The binder covered a patch of DNA polymerase V from Pantoea made up of parts of two helices, short stretches of strand, a loop between helix and strand, and the tail at the end of the chain. This surface mixed hydrophobic side chains with charged ones and offered stretches of backbone for hydrogen bonding.

The target sequence was: MLRECEKEVAFRNAIRRDAKGRCTVMTVDFVQELAKLNWHFTLKEANRWVEIYICTFRDVSTKEGEERTFQVFSPSGSV

The starting antibody Fv, with its heavy and light variable domains, was: VH: EVQLVQSGAEVKKPGESLKISCKASGYNLTGILIGWVRQMPGKGLEWMGIINLDYSYTRYSPSFQGQVTISADKSISTAYLQWSSLKASDTAMYYCARSSKREEDTEYWGQGTLVTVSS VL: DIQMTQSPSSLSASVGDRVTITCQASQDGLGTYNWYQQKPGKAPKLLIYDADELQTGVPSRFSGSGSGTDFTLTISSLQPEDIATYYCQQVTVFPTATFGQGTKVEIK

Predicted starting complex, target first:
């Protein structure tokens, strides 16, 4: 299995659904899931990974800092 | 307002190479994503893949992985779709479309590029 | 790979009719679902995103619903300008996208 597949598995395992069923990931949860797979990311490294590779999620955080919240938002076929 | 302008129609023979383009212009092009969609004559829409212009990160549909190359030149806000050796079955309309991670998505589509590969 | 199956493949209805198109995904890709309209010779146009959100400028007679792997586009009162082919789409979390095969809508 490719190393990027393990990070995608961790991201999938960190997904929670909000009250409207929208997929949401908190970076603290993603770091914890990565650690379960022996990937030891800082919050900064995890946030950067999401920004680069998870094109369908946007940052919806309400507070400043590295503990981010990302939520699915990509409605079009161009993704 | 964002616009996507695609290169003109192409008439090619099997075995020839081809590179078609999709140029984005307009306000706030940071963070844009360009996807490619194929539509064969009389057929439905097929998603081919996407490129993130900021990072040159590309992801392909499994059906198109290894069949085409998606690339970009960020300095001119242009994405490309490329074949090394065209087949008659590549005859289709090719659309590019844009979205962004940074705001409520406003979908923009190019006008389409008709590619005809005569057998 | 995720497969998207639309029903029906085509339909013919009268002006004013309620039209329902369904879409079933073979897997939940943990992303979002969209609906597109395409008229002949034109690029597709986004109607519904995130399963049930109406895109700006789209008439309110269009609506979307569903969850999991089963999704529906409804046109509450079909109009002559709604003659088109309609496509559902799933966009997965990593991202890949898949279109349904399309539903051609005609007026009787």
């Amino acid at each position: 299995m490719l190393r990027e597949c393990e990070k995608e598995v961790a991201f999938r395992n960190a997904i929670r659904r909000d009250a409207k069923g929208r997929c949401t990931v908190m970076t603290v949860d993603f770091v914890q899931e990565l650690a379960k797979l022996n990937w030891h990311f800082t919050l900064k490294e995890a946030n950067r990974w999401v920004e680069i590779y998870i094109c369908t999620f946007r940052d919806v955080s309400t507070k400043e800092g590295e503990e981010r919240t990302f939520q699915v938002f990509s409605p079009s076929g161009s993704v | 307002e964002v616009q996507l302008v695609q290169s003109g129609a192409e008439v090619k023979k099997p075995g020839e190479s081809l590179k078609i383009s999709c140029k984005a212009s307009g306000y706030n092009l940071t963070g844009i994503l360009i996807g490619w969609v194929r539509q064969m004559p009389g057929k439905g829409l097929e998603w081919m893949g996407i490129i993130n212009l900021d990072y040159s990160y590309t992801r392909y549909s499994p059906s198109f992985q290894g069949q085409v190359t998606i690339s970009a030149d960020k300095s001119i806000s242009t994405a490309y779709l490329q074949w090394s050796s065209l087949k008659a079955s590549d005859t289709a309309m090719y659309y590019c479309a844009r979205s962004s991670k940074r705001e409520e998505d406003t979908e923009y589509w190019g006008q389409g590029t008709l590619v005809t590969v005569s057998s | 790979d995720i497969q998207m199956t639309q029903s029906p493949s085509s339909l013919s209805a009268s002006v004013g009719d309620r039209v329902t198109i369904t879409c079933q995904a073979s897997q939940d890709g943990l992303g979002t679902y969209n609906w597109y309209q395409q008229k002949p010779g034109k690029a597709p146009k986004l109607l519904i995103y995130d399963a049930d959100e109406l895109q700006t400028g789209v008439p309110s007679r269009f609506s979307g619903s569903g969850s999991g792997t089963d999704f529906t586009l409804t046109i509450s009162s079909l109009q002559p300008e709604d003659i088109a082919t309609y496509y559902c789409q799933q966009v997965t979390v990593f991202p890949t996208a898949t279109f349904g095969q399309g539903t051609k809508v005609e007026i009787k």

All structures here were models, and every effect on binding was computed from them rather than measured. Residues are numbered sequentially along each chain, not by an antibody convention. Binder residues are marked heavy or light, and each mutant was compared with the template, the best design up to that point.

At the start, the light CDRs lay against target F11, R12 and I15, while heavy CDR-H2 met target I52 and Y53. Both chains reached the loop around target C55, and the target's tail, S74 to V79, ran between the two domains.

Light L30M left predicted affinity about the same. The leucine in CDR-L1 had rested against target R12 and I15, whereas methionine kept only I15. Nearby, light T32 gained target S74 and light F94 lost target F11. One flexible hydrophobic side chain apparently served about as well as the branched one, and the template was unchanged.

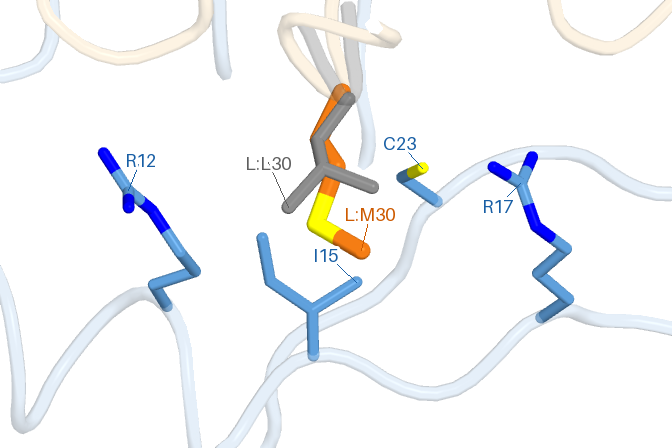
Light L30M is shown with target R12, I15, R17 and C23, with the old side chain gray, the new one orange and target residues blue. Only one of the repeated predictions is pictured each time, with dashes for its possible hydrogen bonds; the text goes by what most predictions agree on, which may be fewer bonds.

Heavy L33D and heavy K101R, made together, finished level with the template in the prediction. Aspartate in CDR-H1 touched target C55 as leucine had. In CDR-H3, the lysine had formed a salt bridge with target E51, hydrogen bonded to the backbone of E51 and I54, and lain against C55. Arginine still reached E51 and C55 but lost the salt bridge and the bond to I54. The separate effects could not be told apart, and neither mutation was kept.

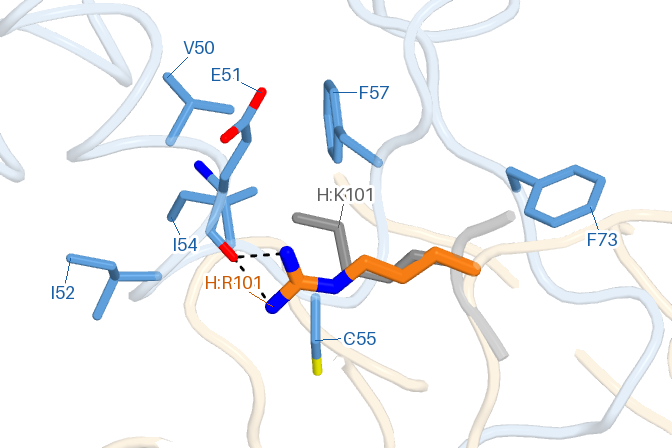
Heavy K101R is shown among target V50, E51, I52, I54, C55, F57 and F73.

With light L30F, the modelled interface neither improved nor deteriorated appreciably. The larger ring retained target R12 and I15 and extended to C23, and light Y36 gained a bond to the backbone of target S78. However, light F94 lost target F11 and R12, and heavy E107 lost target S76. The gains and losses may have cancelled, and leucine stayed.

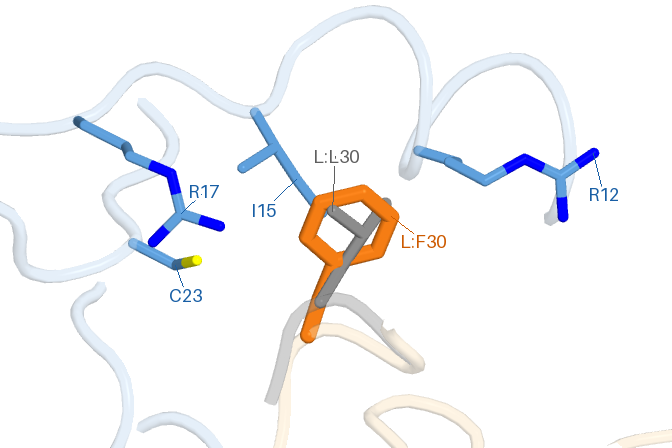
Light L30F is shown beside target R12, I15, R17 and C23.

Heavy Y57E made no clear difference in silico. The CDR-H2 tyrosine had leaned on target Y53, and glutamate touched both I52 and Y53, while heavy W47 lost target V79. The glutamate found no salt bridge, so it probably offered only another way to cover the same surface. It was not carried forward.

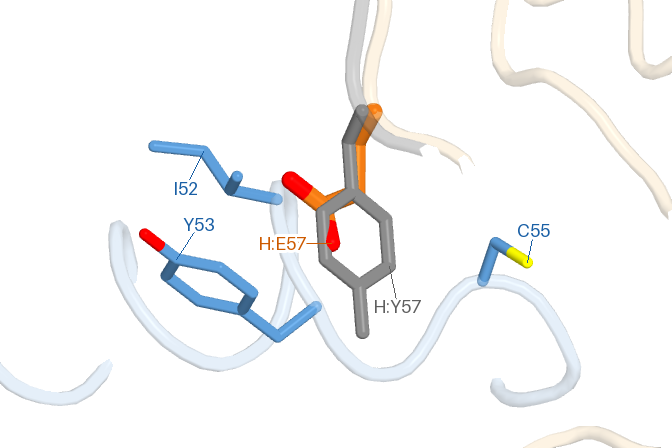
Heavy Y57E is shown next to target I52, Y53 and C55.

Heavy K101I also held predicted binding steady. Isoleucine kept the contact with target C55 but could make neither the lysine's salt bridge to E51 nor its side-chain hydrogen bonds. Those interactions evidently added little net benefit in this template, perhaps because a charged group must give up water to form them. The starting design remained the template.

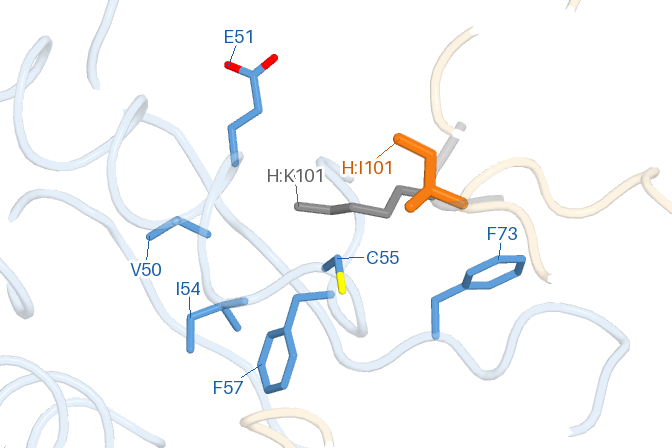
Heavy K101I is shown with target V50, E51, I54, C55, F57 and F73.

Heavy L33I came out far ahead in the prediction. Both isomers lay against target C55, so the direct contact did not explain the size of the gain. Elsewhere, light V91 reached target S74, and the backbone bond to target T56 passed from light V93 to light T92, while heavy E107 lost target S76 and light F94 lost target F11. Isoleucine branches at the beta carbon and favors extended backbone, so it may have changed how this region sat against the target. This mutant became the template.

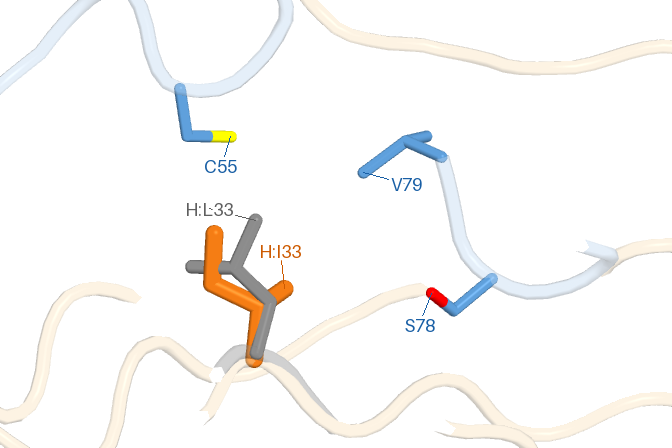
Heavy L33I is shown near target C55, S78 and V79.

On this template, heavy Y57Q was predicted to impair binding. Glutamine touched target I52 and Y53 where tyrosine had touched Y53. Heavy K101 gained a bond to the backbone of target V50, and heavy E103 lost target R58. Glutamate had made the same local contacts without penalty, so loss of the ring alone was not a sufficient explanation, and the changed template may have mattered. Tyrosine was retained.

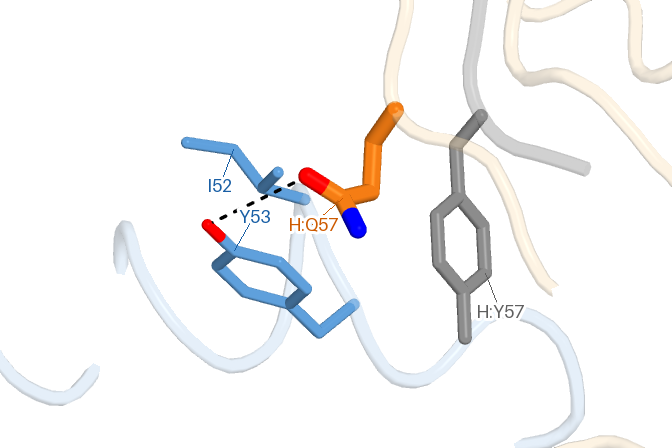
Heavy Y57Q is shown against target I52 and Y53.

Heavy K101M underperformed in silico. In the current template, the lysine lay against target C55 and R58 and hydrogen bonded with the backbone at F57 and R58, whereas methionine only grazed F73. Heavy E103 also lost target R58, and light V91 and T92 lost their hold on target T56. Since isoleucine had been tolerated earlier, the likelier cause was lost contact with this segment, rather than lost charge as such. Lysine stayed.

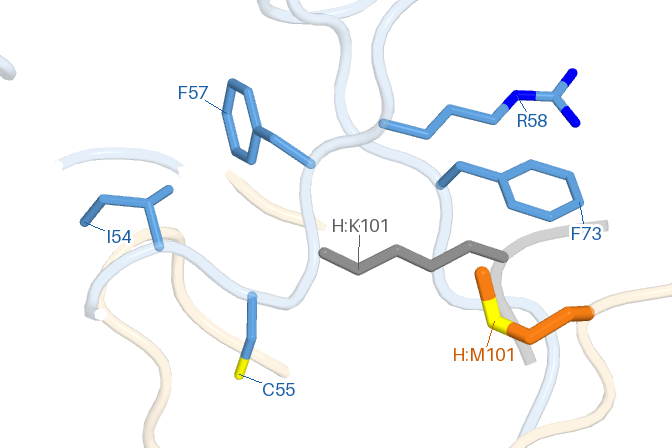
Heavy K101M is shown with target I54, C55, F57, R58 and F73.

The modelled interface improved when heavy E104P and light P95N were made together. The CDR-H3 glutamate had had no consistent partner, while the proline replacing it settled against target R58 and F73. In CDR-L3, proline had rested on target C55 and T56, and asparagine kept C55 while hydrogen bonding to the backbone of Y53 and C55. Heavy Y55, Y57 and S99 gained target E51, C55 and P75, respectively, although heavy S99, K101 and E103 lost contacts with target S78, F57 and R58.

Proline can stiffen a loop, and an amide suits exposed backbone, so either mutation could have helped. Neither was tested alone, and both entered the template.

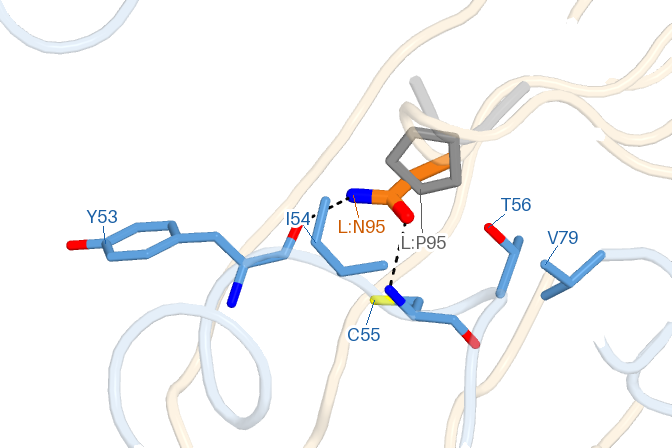
Light P95N is shown among target Y53, I54, C55, T56 and V79.

Predicted affinity hardly moved with heavy S100N. Serine and asparagine alike only brushed target F73, so this CDR-H3 position seemed to give the larger amide nothing to engage. The serine was kept.

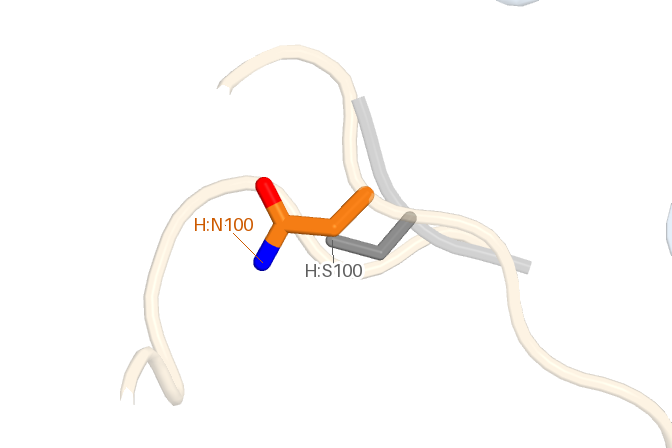
Heavy S100N is shown with no target residue close enough to be drawn.

Heavy E107D outperformed the template in silico. The glutamate at the base of CDR-H3 had touched target S76 and formed a backbone hydrogen bond with it, whereas the shorter aspartate merely skimmed P75. The gains lay across the domain boundary, where light N34 and Y36 bonded to the backbone of target S74 and S76, and light L46 met target P75. Heavy S99, K101 and P104 lost target P75, C55 and R58, respectively. Removing a methylene may have let the tail settle against the light chain. This mutant became the template.

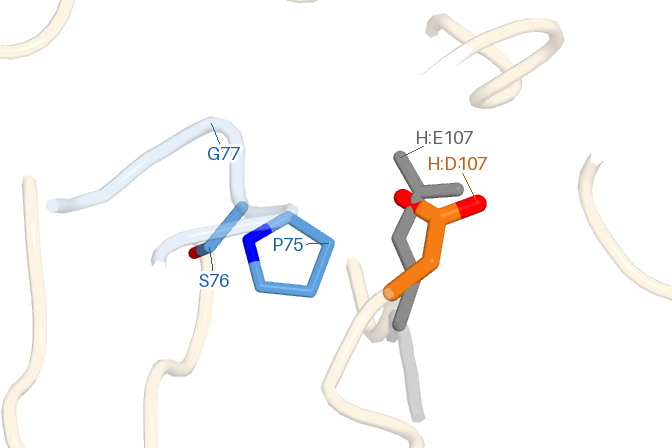
Heavy E107D is shown beside target P75, S76 and G77.

Light N34Q came out behind in the prediction. The CDR-L1 asparagine had hydrogen bonded to the backbone of target S74, which glutamine scarcely reached. Light Y36 lost its bond to target S76, and heavy I50 and A97 lost target S78, although heavy S99 and K101 picked up contacts. The same amide on a longer side chain was probably misplaced for this bond, and the mutation was dropped.

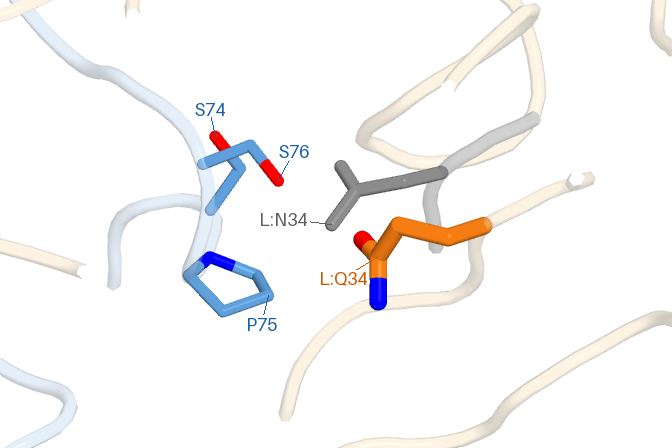
Light N34Q is shown with target S74, P75 and S76.

Predicted affinity was also lower with light N34A. Alanine could not replace the hydrogen bond to target S74, and light Y36 again lost its bond to target S76. Light L46 lost target P75 and heavy R102 its salt bridge with target E51, while heavy S99 and K101 gained the same contacts as before. Together, the two mutants suggested that this position needed a polar group at just the right distance, so asparagine remained.

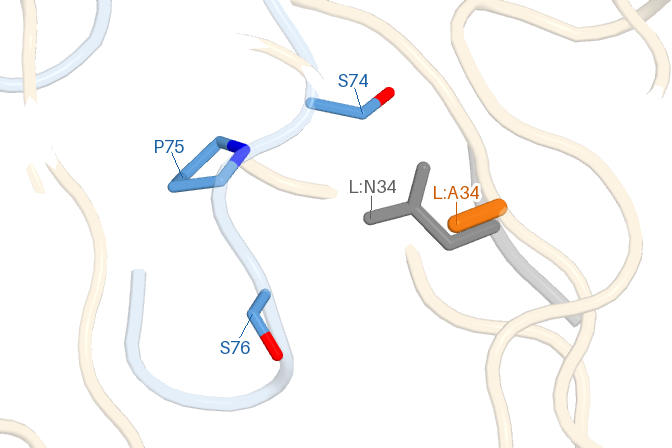
Light N34A is shown near target S74, P75 and S76.

Heavy I33V roughly matched the template in silico. Valine preserved the contact with target C55 and added a backbone hydrogen bond with S78. This fitted the idea that beta branching mattered more here than side-chain size, but with no clear gain, isoleucine stayed.

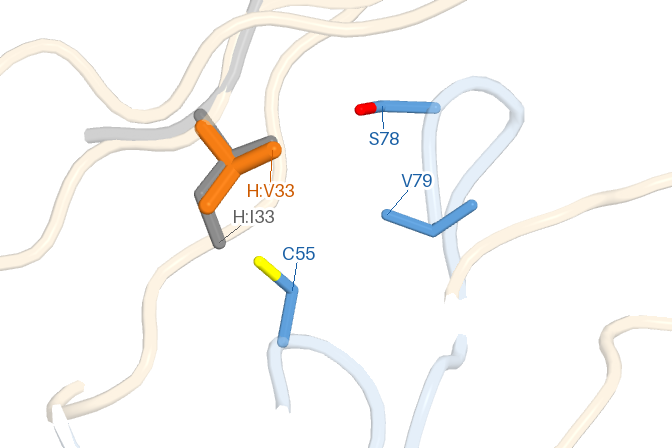
Heavy I33V is shown with target C55, S78 and V79.

With light D28N and light G31Y together, the modelled interface deteriorated. The CDR-L1 aspartate had formed a salt bridge with target R17 and the glycine had just grazed V72, but neither replacement found a lasting partner. Heavy N52 gained bonds to the backbone of target E51 and I52, while heavy W47, heavy Y55 and light L30 lost contacts with target V79, E51 and C23. The lost charge, the loss of glycine's flexibility, or both could have been responsible. Neither mutation was kept.

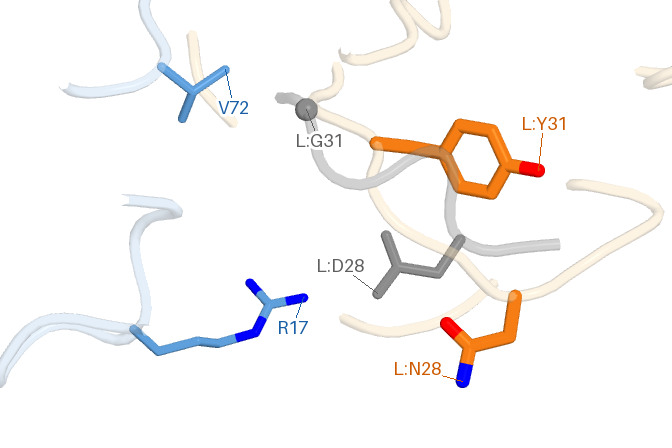
Light D28N and light G31Y are shown with target R17 and V72.

The best design overall carried heavy L33I, E104P and E107D with light P95N. It came out far ahead of the start in the prediction, and its interface was modelled with confidence.

Its sequence was: VH: EVQLVQSGAEVKKPGESLKISCKASGYNLTGIIIGWVRQMPGKGLEWMGIINLDYSYTRYSPSFQGQVTISADKSISTAYLQWSSLKASDTAMYYCARSSKREPDTDYWGQGTLVTVSS VL: DIQMTQSPSSLSASVGDRVTITCQASQDGLGTYNWYQQKPGKAPKLLIYDADELQTGVPSRFSGSGSGTDFTLTISSLQPEDIATYYCQQVTVFNTATFGQGTKVEIK

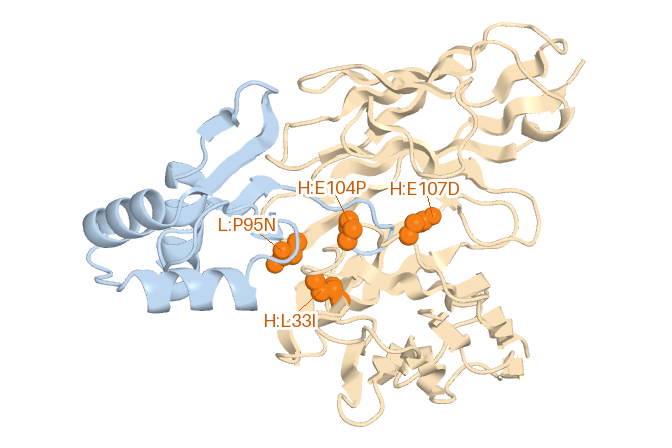
The whole final complex is shown with the target pale blue, the binder pale orange and side chains that differ from the start as orange spheres.

The predictions favored a binder that held the target's tail by its backbone, through asparagine at light 34 and polar neighbors at light Y36 and Q89, with the shorter aspartate at heavy 107. Light L46 and Y49 covered target P75, and heavy W47 and I50 covered V79. Around target C55, they favored a beta-branched hydrophobic residue at heavy 33, and asparagine at light 95 paired with proline at heavy 104. Tyrosine at heavy 57 and lysine at heavy 101, which ended up bridging to target E51, were the safer choices, although the starting design had tolerated substitutes.

Light V93 and F94 supplied hydrophobic cover around target F11, and light 30 accepted several hydrophobic side chains beside target I15. The changes to avoid, according to the predictions, were lengthening or truncating light N34, placing glutamine at heavy 57 or methionine at heavy 101, and neutralizing light D28 opposite target R17 while adding bulk at light 31.